# Reshaping a nanobody's contacts with an SCP2 domain

The surface this nanobody covers spans a helix, several strands and adjoining loops of an SCP2 domain-containing protein from a Candidatus Lokiarchaeota archaeon. It is rich in acidic side chains, with a few hydrophobic ones among them. No experiments lie behind what follows: both structures and binding effects are computed predictions.

Target sequence: MEESEKQNLREMFYNTLDDLLKEKKRHPKFNKKLESLNVNVNLTLENIGDYEIIFKNGDYEILENERAEDAKLEITSTFENFFKYSSREINDIVALLTGKLKVKGKRHLFLLLKVGSLLKALPEKEVKNLTS

Starting nanobody: QVQLVESGGGLVQAGGSLRLSCAASGITVSSYVMAWYRQDPGKQRALVARILRNGIIDYDDSVKGRFTISRDNAKNTVHLQMNSLKPEDTAVYYCNAKGKIALDEYWGQGTQVTVSS

This is the structural model for those sequences.
């Protein structure tokens, strides 16, 4: 894959994740979950790039090409597999058991469950889609 | 053209204080992740403190409680208040601005901080 294509994918992923988390922040149910978090998450998309996602003070930030040395949750996946997880094609348990998400951390299951609801698309019943 | 200009470094006795300033032009500091890094001879630059676009602040463990990063949007500056300085804080300190993409990253020239025992 050419570097220009990788850069486009990194920017697209950043923007997609940011839009998703903004939507979650505006949603009362998911904003409560966001307010309960105080963690740094390292996310590696194999052959694409690294992201640090910071959840703190009821807010979030996404940093492209960054990693926290002390992150409590580390997720490694391919772009395709992470998209399947994020779009709810596969759930947390399937993603872990099949290795489509490689997850590290002492409490990684509990952290993945807490963080995962923020990294996945809204369920259809929770969607208010102004563009559809 | 983006410029980051550091000031406020110098020689200080252990236990003393310094205030580093980073004046930015060509960018708006509130739209960037602003950070201070330090560099020891022969080593890579290490993060000391950062303030994210949304105001979240992170510190390296070695400086928590002693250093404070702040952002003045009106003056388009970022500061590092360095209190209770130790000889091990001696280094060149760099201001850094990082945007949404990797190419949108800028560094200052560095300012020397020397803490004598």
């Amino acid at each position: 894959m050419e570097e220009s294509e990788k850069q486009n994918l990194r920017e697209m992923f950043y923007n997609t994740l940011d839009d998703l988390l903004k939507e979650k922040k505006r949603h009362p149910k998911f904003n409560k979950k966001l307010e309960s978090l105080n963690v740094n998450v390292n996310l590696t998309l194999e052959n694409i790039g690294d992201y640090e996602i910071i959840f703190k003070n009821g807010d979030y930030e996404i940093l492209e090409n960054e990693r926290a040395e002390d992150a409590k949750l580390e997720i490694t996946s391919t772009f395709e597999n992470f998209f399947k997880y994020s779009s709810r094609e596969i759930n947390d348990i399937v993603a872990l058991l099949t290795g489509k998400l490689k997850v590290k951390g002492k409490r990684h299951l509990f952290l993945l469950l807490k963080v995962g609801s923020l990294l996945k698309a809204l369920p259809e019943k929770e969607v208010k889609n102004l563009t559809s | 053209q983006v410029q980051l200009v550091e000031s406020g470094g110098g020689l200080v006795q252990a236990g003393g204080s310094l205030r580093l300033s980073c004046a930015a032009s060509g960018i708006t500091v509130s739209s960037y992740v602003m950070a201070w890094y330090r560099q020891d001879p022969g080593k890579q630059r290490a993060l000391v403190a950062r303030i994210l676009r949304n105001g979240i602040i992170d510190y390296d463990d070695s400086v928590k409680g002693r250093f404070t990063i702040s952002r003045d949007n009106a003056k388009n500056t970022v500061h590092l208040q360095m209190n209770s300085l130790k000889p091990e804080d001696t280094a060149v300190y760099y201001c850094n601005a990082k945007g949404k993409i990797a190419l949108d990253e800028y560094w200052g020239q560095g300012t020397q901080v020397t803490v004598s025992s």

Numbering runs sequentially along each chain, without an antibody numbering scheme.

At the start, the binder's CDR2 lies along the target's strands, where binder R50, R53 and D58 form salt bridges with target E52, E61 and K56, respectively. CDR3 reaches the helix and the loop around target E66. Every substitution is in the binder, and each mutant is compared with the parent sequence, the best design so far.

## 1. L52→N, I56→Q, K98→Y

The interaction made by the L52→N, I56→Q, K98→Y mutant is predicted to lose much of the parent sequence's strength. In CDR2 of the parent, L52 packs against target I54 and E61, and I56 against target K56 and D59. In CDR3, K98 pairs with target E66. The mutant has no reliable pose, perhaps because polar amides replace hydrophobic packing while a complementary charge disappears.

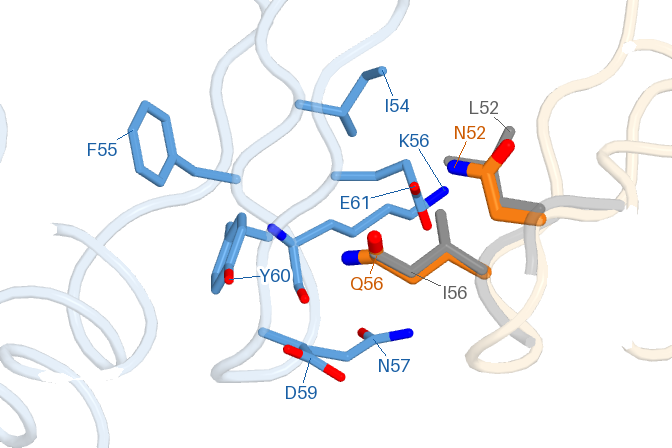
I56→Q and L52→N near target I54, K56, D59 and E61, with old side chains gray, new ones orange and target residues blue. Throughout, dashed lines are the polar contacts of just the one model drawn; the text goes by what most predictions agree on, which may be fewer bonds.

## 2. R50→N, R53→K, I101→V

Here the binder carries R50→N, R53→K and I101→V, and is expected to bind far less well than the parent sequence. No dependable pose emerges. Asparagine cannot keep R50's salt bridge, and valine offers less surface to target E11. Lysine preserves the charge at 53 but lacks the branched guanidinium group, so it may struggle to reproduce R53's bonds to target Y14, E61 and the I62 backbone.

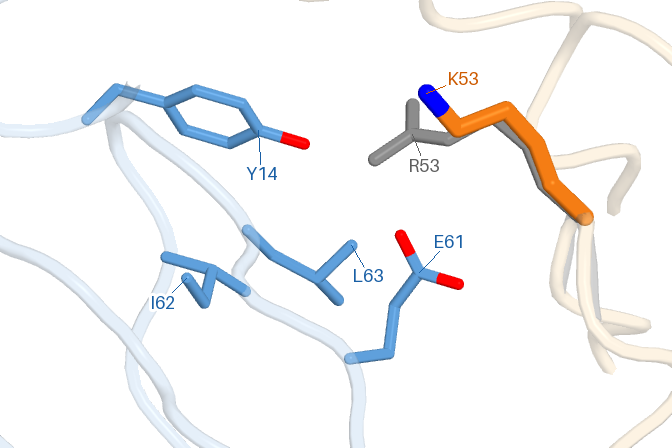
R53→K beside target Y14, E61 and I62.

## 3. L52→N, N54→H, K98→H

Versus the parent sequence, the L52→N, N54→H, K98→H mutant is probably a much weaker binder. Binder N54, in CDR2, hydrogen-bonds to target D59 and the Y60 backbone, and a histidine ring may fit there poorly. Histidine is also mostly neutral, making it a doubtful replacement for K98. L52's packing is altered too, and the new placement is too uncertain to separate these effects.

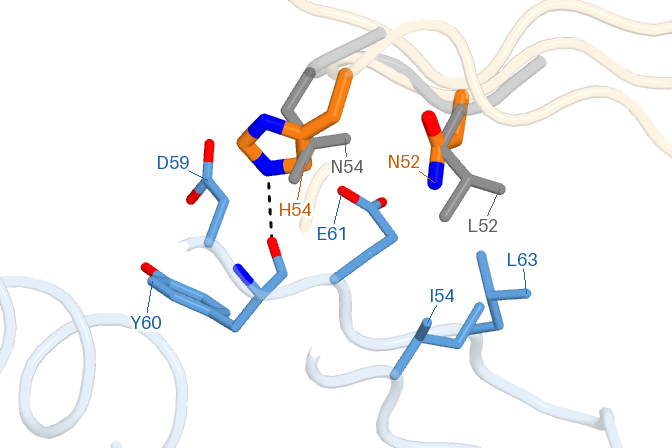
N54→H and L52→N near target I54, D59, Y60 and E61.

## 4. S31→E, I101→F, A102→H

Relative to the parent sequence, S31→E, I101→F and A102→H strengthen the predicted association. In CDR3, I101 packs only on target E11, whereas F101 spreads across E11, Y14 and E64 and its backbone bonds to Q7. Neither H102 nor CDR1's E31 makes a steady contact. Binder N54 shifts its packing from target D59 to E61, and R53 loses its bond to target Y14.

The broader aromatic contact is a plausible source of the gain, though it is not tested alone. All three substitutions join the parent sequence.

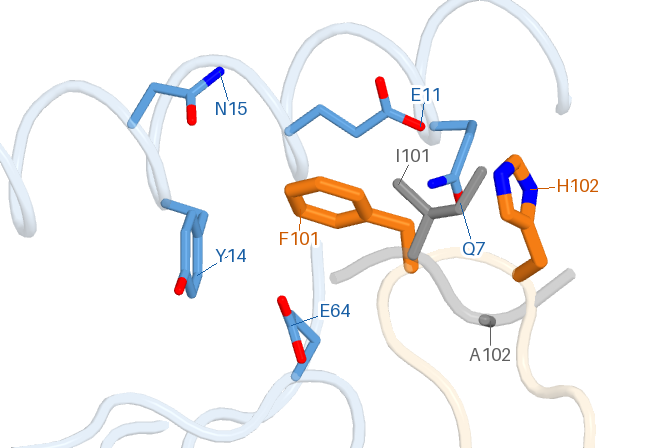
I101→F and A102→H near target Q7, E11, Y14 and E64.

## 5. N54→A, I56→Q, F101→L

With N54→A, I56→Q and F101→L, the modelled interaction loses a great deal of strength, and the binder cannot be placed with confidence. Alanine lacks the amide with which N54 bonds to the target's Y60 backbone. Glutamine makes position 56 polar where it rests on target I54, K56 and Y60. Leucine stays hydrophobic but may not cover what the F101 ring does.

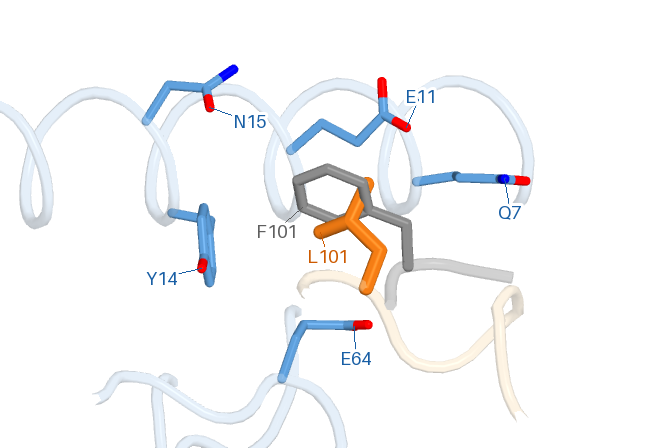
F101→L beside target E11, Y14 and E64.

## 6. V33→P, L52→D, N54→W

Carrying V33→P, L52→D and N54→W, the binder is predicted to fall far short of the parent sequence. Its pose is unresolved. Aspartate would put a negative charge where L52 meets target I54 and acidic E61, and tryptophan is much bulkier than N54. V33 only grazes target L63, although proline could distort the CDR1 backbone.

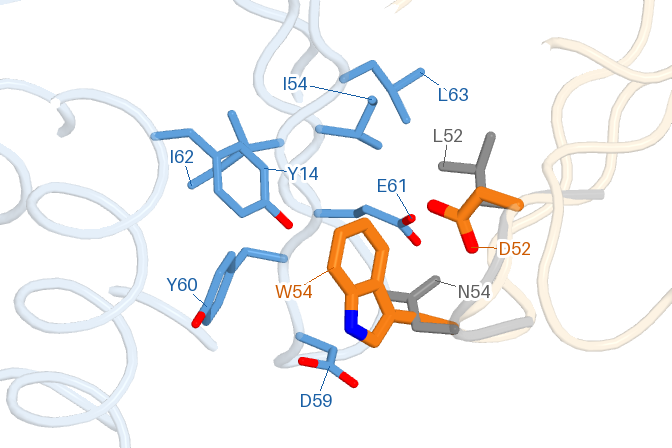
N54→W and L52→D near target I54, D59, Y60 and E61.

## 7. N54→F, F101→Y, L103→F

The N54→F, F101→Y, L103→F mutant is likely to bind far more weakly than the parent sequence. Phenylalanine at 54 has no side-chain hydrogen-bonding group, tyrosine adds a hydroxyl to the ring at 101, and a ring replaces CDR3's L103, which lies against target N65. Without a trustworthy pose, no single cause can be assigned.

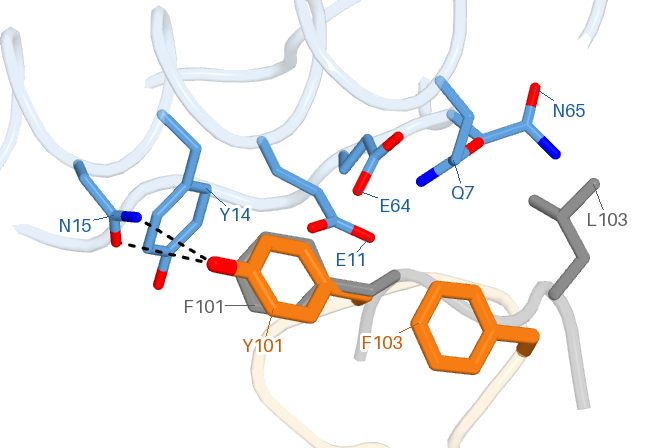
F101→Y and L103→F near target E11, Y14, E64 and N65.

## 8. R53→Y, I56→D, L103→E

Together, R53→Y, I56→D and L103→E weaken the predicted association. Y53 packs on target E61 and L63 but gives up arginine's salt bridges to E61 and E64 and its bond to the I62 backbone. D56 trades packing for a hydrogen bond to target N57, and E103 only brushes target Q7.

New hydrogen bonds form to target D59 and the E64 backbone, but binder N54 loses its bond to target Y60, and K98 its salt bridge. The added polar contacts apparently do not repay the lost charge pairing and packing.

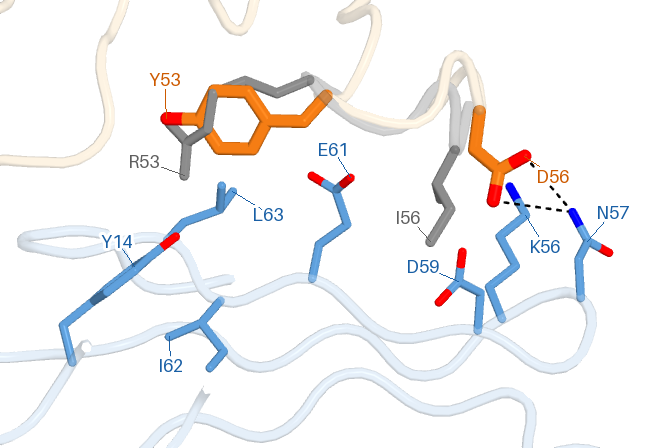
R53→Y and I56→D near target K56, N57, E61 and L63.

## 9. R50→L, R53→T, L103→S

The interaction made by the R50→L, R53→T, L103→S mutant is computed to be far weaker than the parent's, with no settled pose. Both CDR2 arginines become neutral, leaving them unable to pair with target E52, E61 and E64. That seems a costly change on an acidic surface, though serine also shortens the side chain that meets target N65.

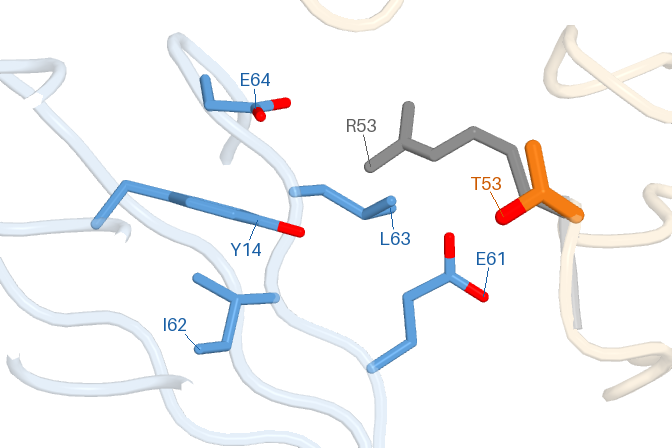
R53→T beside target Y14, E61, I62 and E64.

## 10. R53→F, I56→V, K98→P

This binder carries R53→F, I56→V and K98→P, and is predicted to underperform the parent sequence by a wide margin. No clear binding arrangement is found. The substitutions remove the charges facing target E61, E64 and E66 and trim the packing group at 56. Proline may also restrict the shape of CDR3.

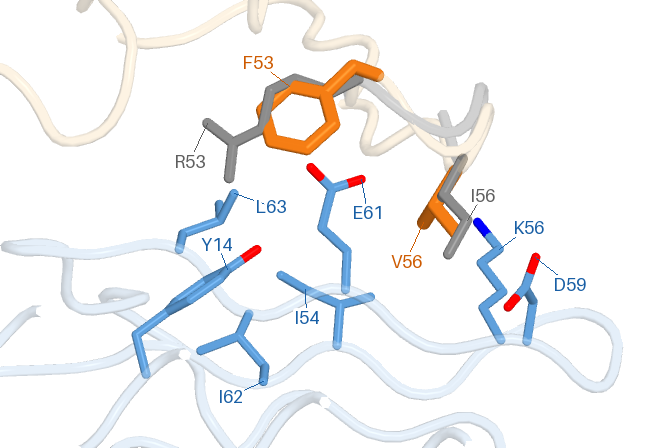
R53→F and I56→V near target I54, K56, E61 and I62.

## 11. R50→W, D58→Y, L103→M

Against the parent sequence, the R50→W, D58→Y, L103→M mutant is probably a far weaker binder. Large aromatic groups replace the residues that pair with target E52 and K56, while methionine is a milder change at 103. Removing D58's negative charge near target E52 might help, but any relief seems outweighed, and the mutant's position remains uncertain.

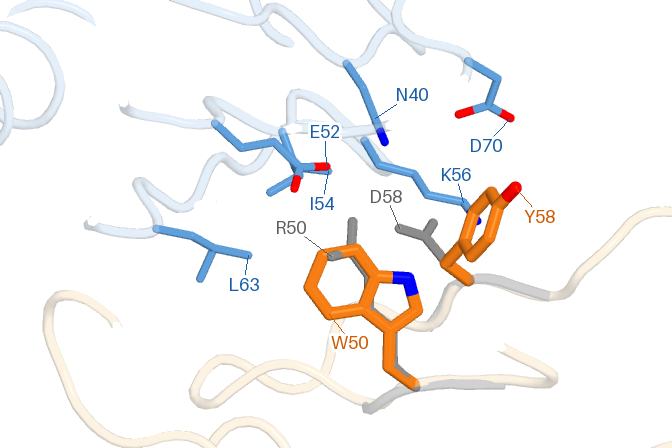
R50→W and D58→Y near target N40, E52, I54 and K56.

## 12. I57→E, D58→E, L103→F

Introducing I57→E, D58→E and L103→F strengthens the modelled association. Position 57 keeps its backbone bond to target K56. The longer E58 hydrogen-bonds to target N40, although it loses the K56 salt bridge and remains near the like charge of E52. F103 packs on target Q7 instead of N65.

Elsewhere, binder R53 regains its bond to target Y14, K98 packs on target E66, and K100 bonds to target N15. The gain may be spread over these adjustments, and all three substitutions are kept. L103→F also appears in mutant 7, showing how a combination can conceal a tolerated change.

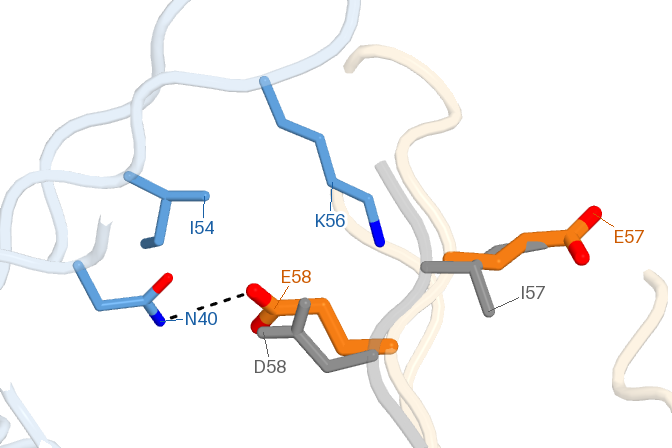
D58→E and I57→E near target N40, I54 and K56.

## 13. L52→F, R53→F, I56→T

The L52→F, R53→F, I56→T mutant's interaction is expected to lose considerable strength. The binder moves to a different pose: F52 meets target F79, E80 and F83, F53 meets M12 and F79, and T56 bonds to E80. These positions abandon their partners on the strands, a reminder that new contacts need not mean better predicted binding.

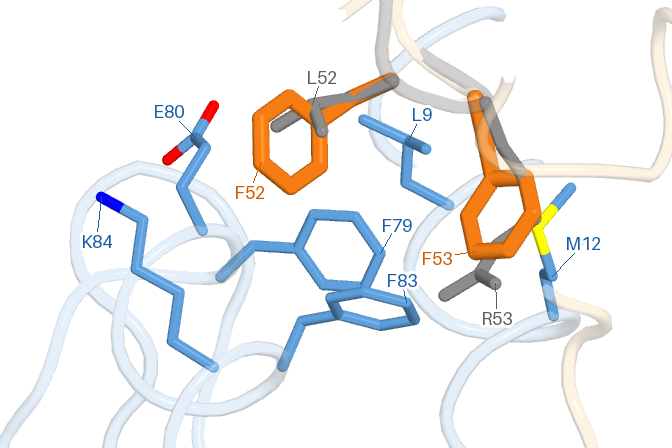
R53→F and L52→F near target M12, F79, E80 and F83.

## 14. N54→E, K100→N, F101→Y

With N54→E, K100→N and F101→Y, the binder is predicted to perform far below the parent sequence and has no convincing pose. Glutamate at 54 would face acidic target E61. Asparagine shortens CDR3's K100, which lies on target Y14 and bonds to N15. Both mutants containing Y101 also replace N54, so the hydroxyl's own effect is unknown.

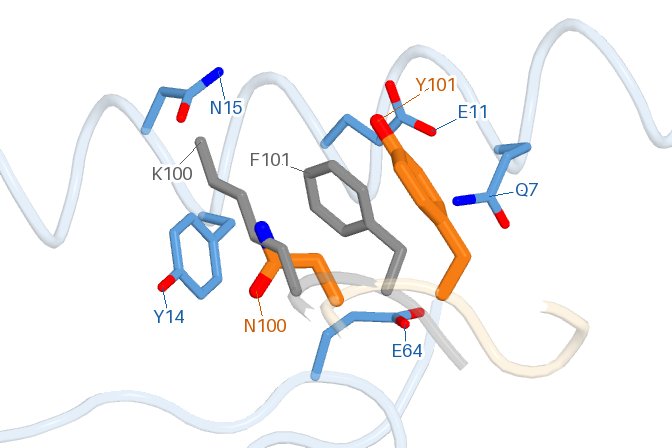
F101→Y and K100→N near target E11, Y14, N15 and E64.

## 15. E57→I

Versus the parent sequence, the E57→I mutant is probably about as good a binder. Either residue bonds to target K56 through its backbone, which may explain why such different side chains are interchangeable. Binder R53 loses a backbone bond to target E61 at little apparent cost. This reversion suggests that I57→E contributes little to mutant 12's gain, and the parent keeps E57.

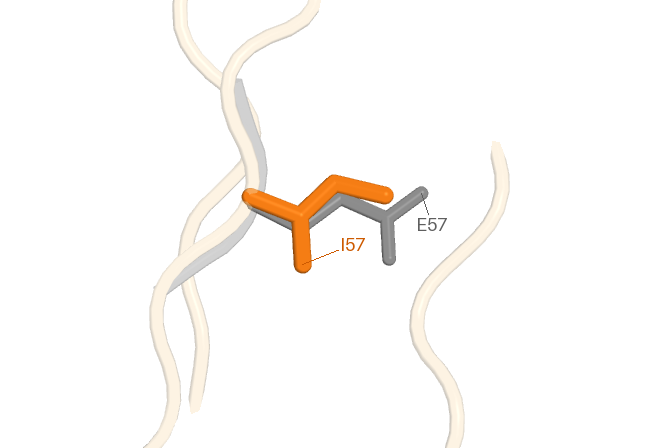
E57→I, with no target residue close enough to be drawn.

## 16. F103→P

Relative to the parent sequence, F103→P greatly strengthens the predicted association. Proline makes no steady target contact, so the packing on target Q7 disappears. Binder H102 gains packing on target R10, while K100 loses its bond to target N15. These contacts alone do not explain so large a gain, but proline may hold CDR3 in a shape that presents its neighbours well. The substitution is kept.

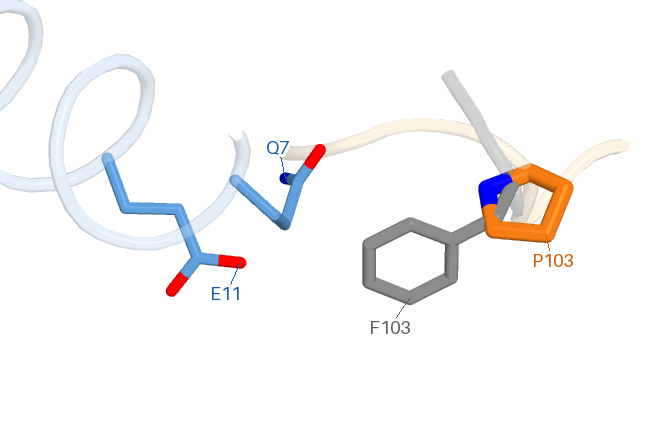
F103→P near target Q7 and E11.

## What this target wants from a binder

Mutant 16 is the best design overall, with a confidently modelled interface and far better predicted binding than the start. It carries S31→E, I57→E, D58→E, I101→F, A102→H and L103→P.

Final nanobody: QVQLVESGGGLVQAGGSLRLSCAASGITVSEYVMAWYRQDPGKQRALVARILRNGIEEYDDSVKGRFTISRDNAKNTVHLQMNSLKPEDTAVYYCNAKGKFHPDEYWGQGTQVTVSS

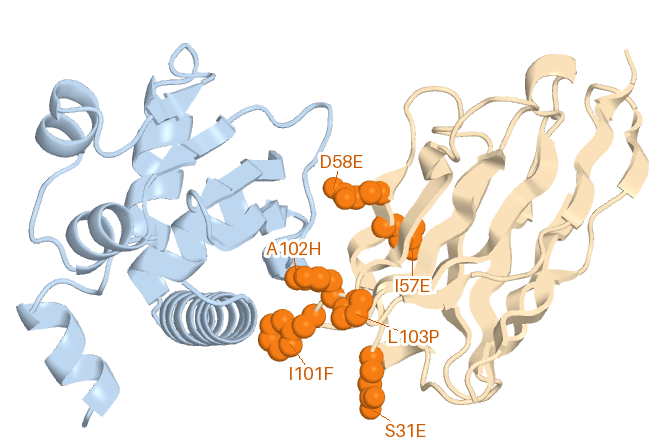
The final complex, with the target pale blue, the binder pale orange and side chains that differ from the start as orange spheres.

The predictions favor positive side chains facing the target's glutamates: binder R50 at E52, R53 at E61 and K98 at E66. They also favor hydrophobic L52 and I56 against target I54, and the small amide of binder N54 bonding to the target's Y60 backbone. Every mutant altering these positions fares worse, although each carries several substitutions. Position 57 accepts glutamate or isoleucine, and E58 reaches target N40.

In CDR3, the favored design lays K100 on target Y14 and the F101 ring across E11, Y14 and E64. H102 ends up packing on target R10, E64 and N65 and hydrogen-bonding to E64. Proline at 103 is the only isolated improvement, and it appears to act indirectly.

The predictions argue against removing the positive charges, making the CDR2 packing residues polar, or putting bulky or acidic groups at binder positions 52 and 54, beside target E61.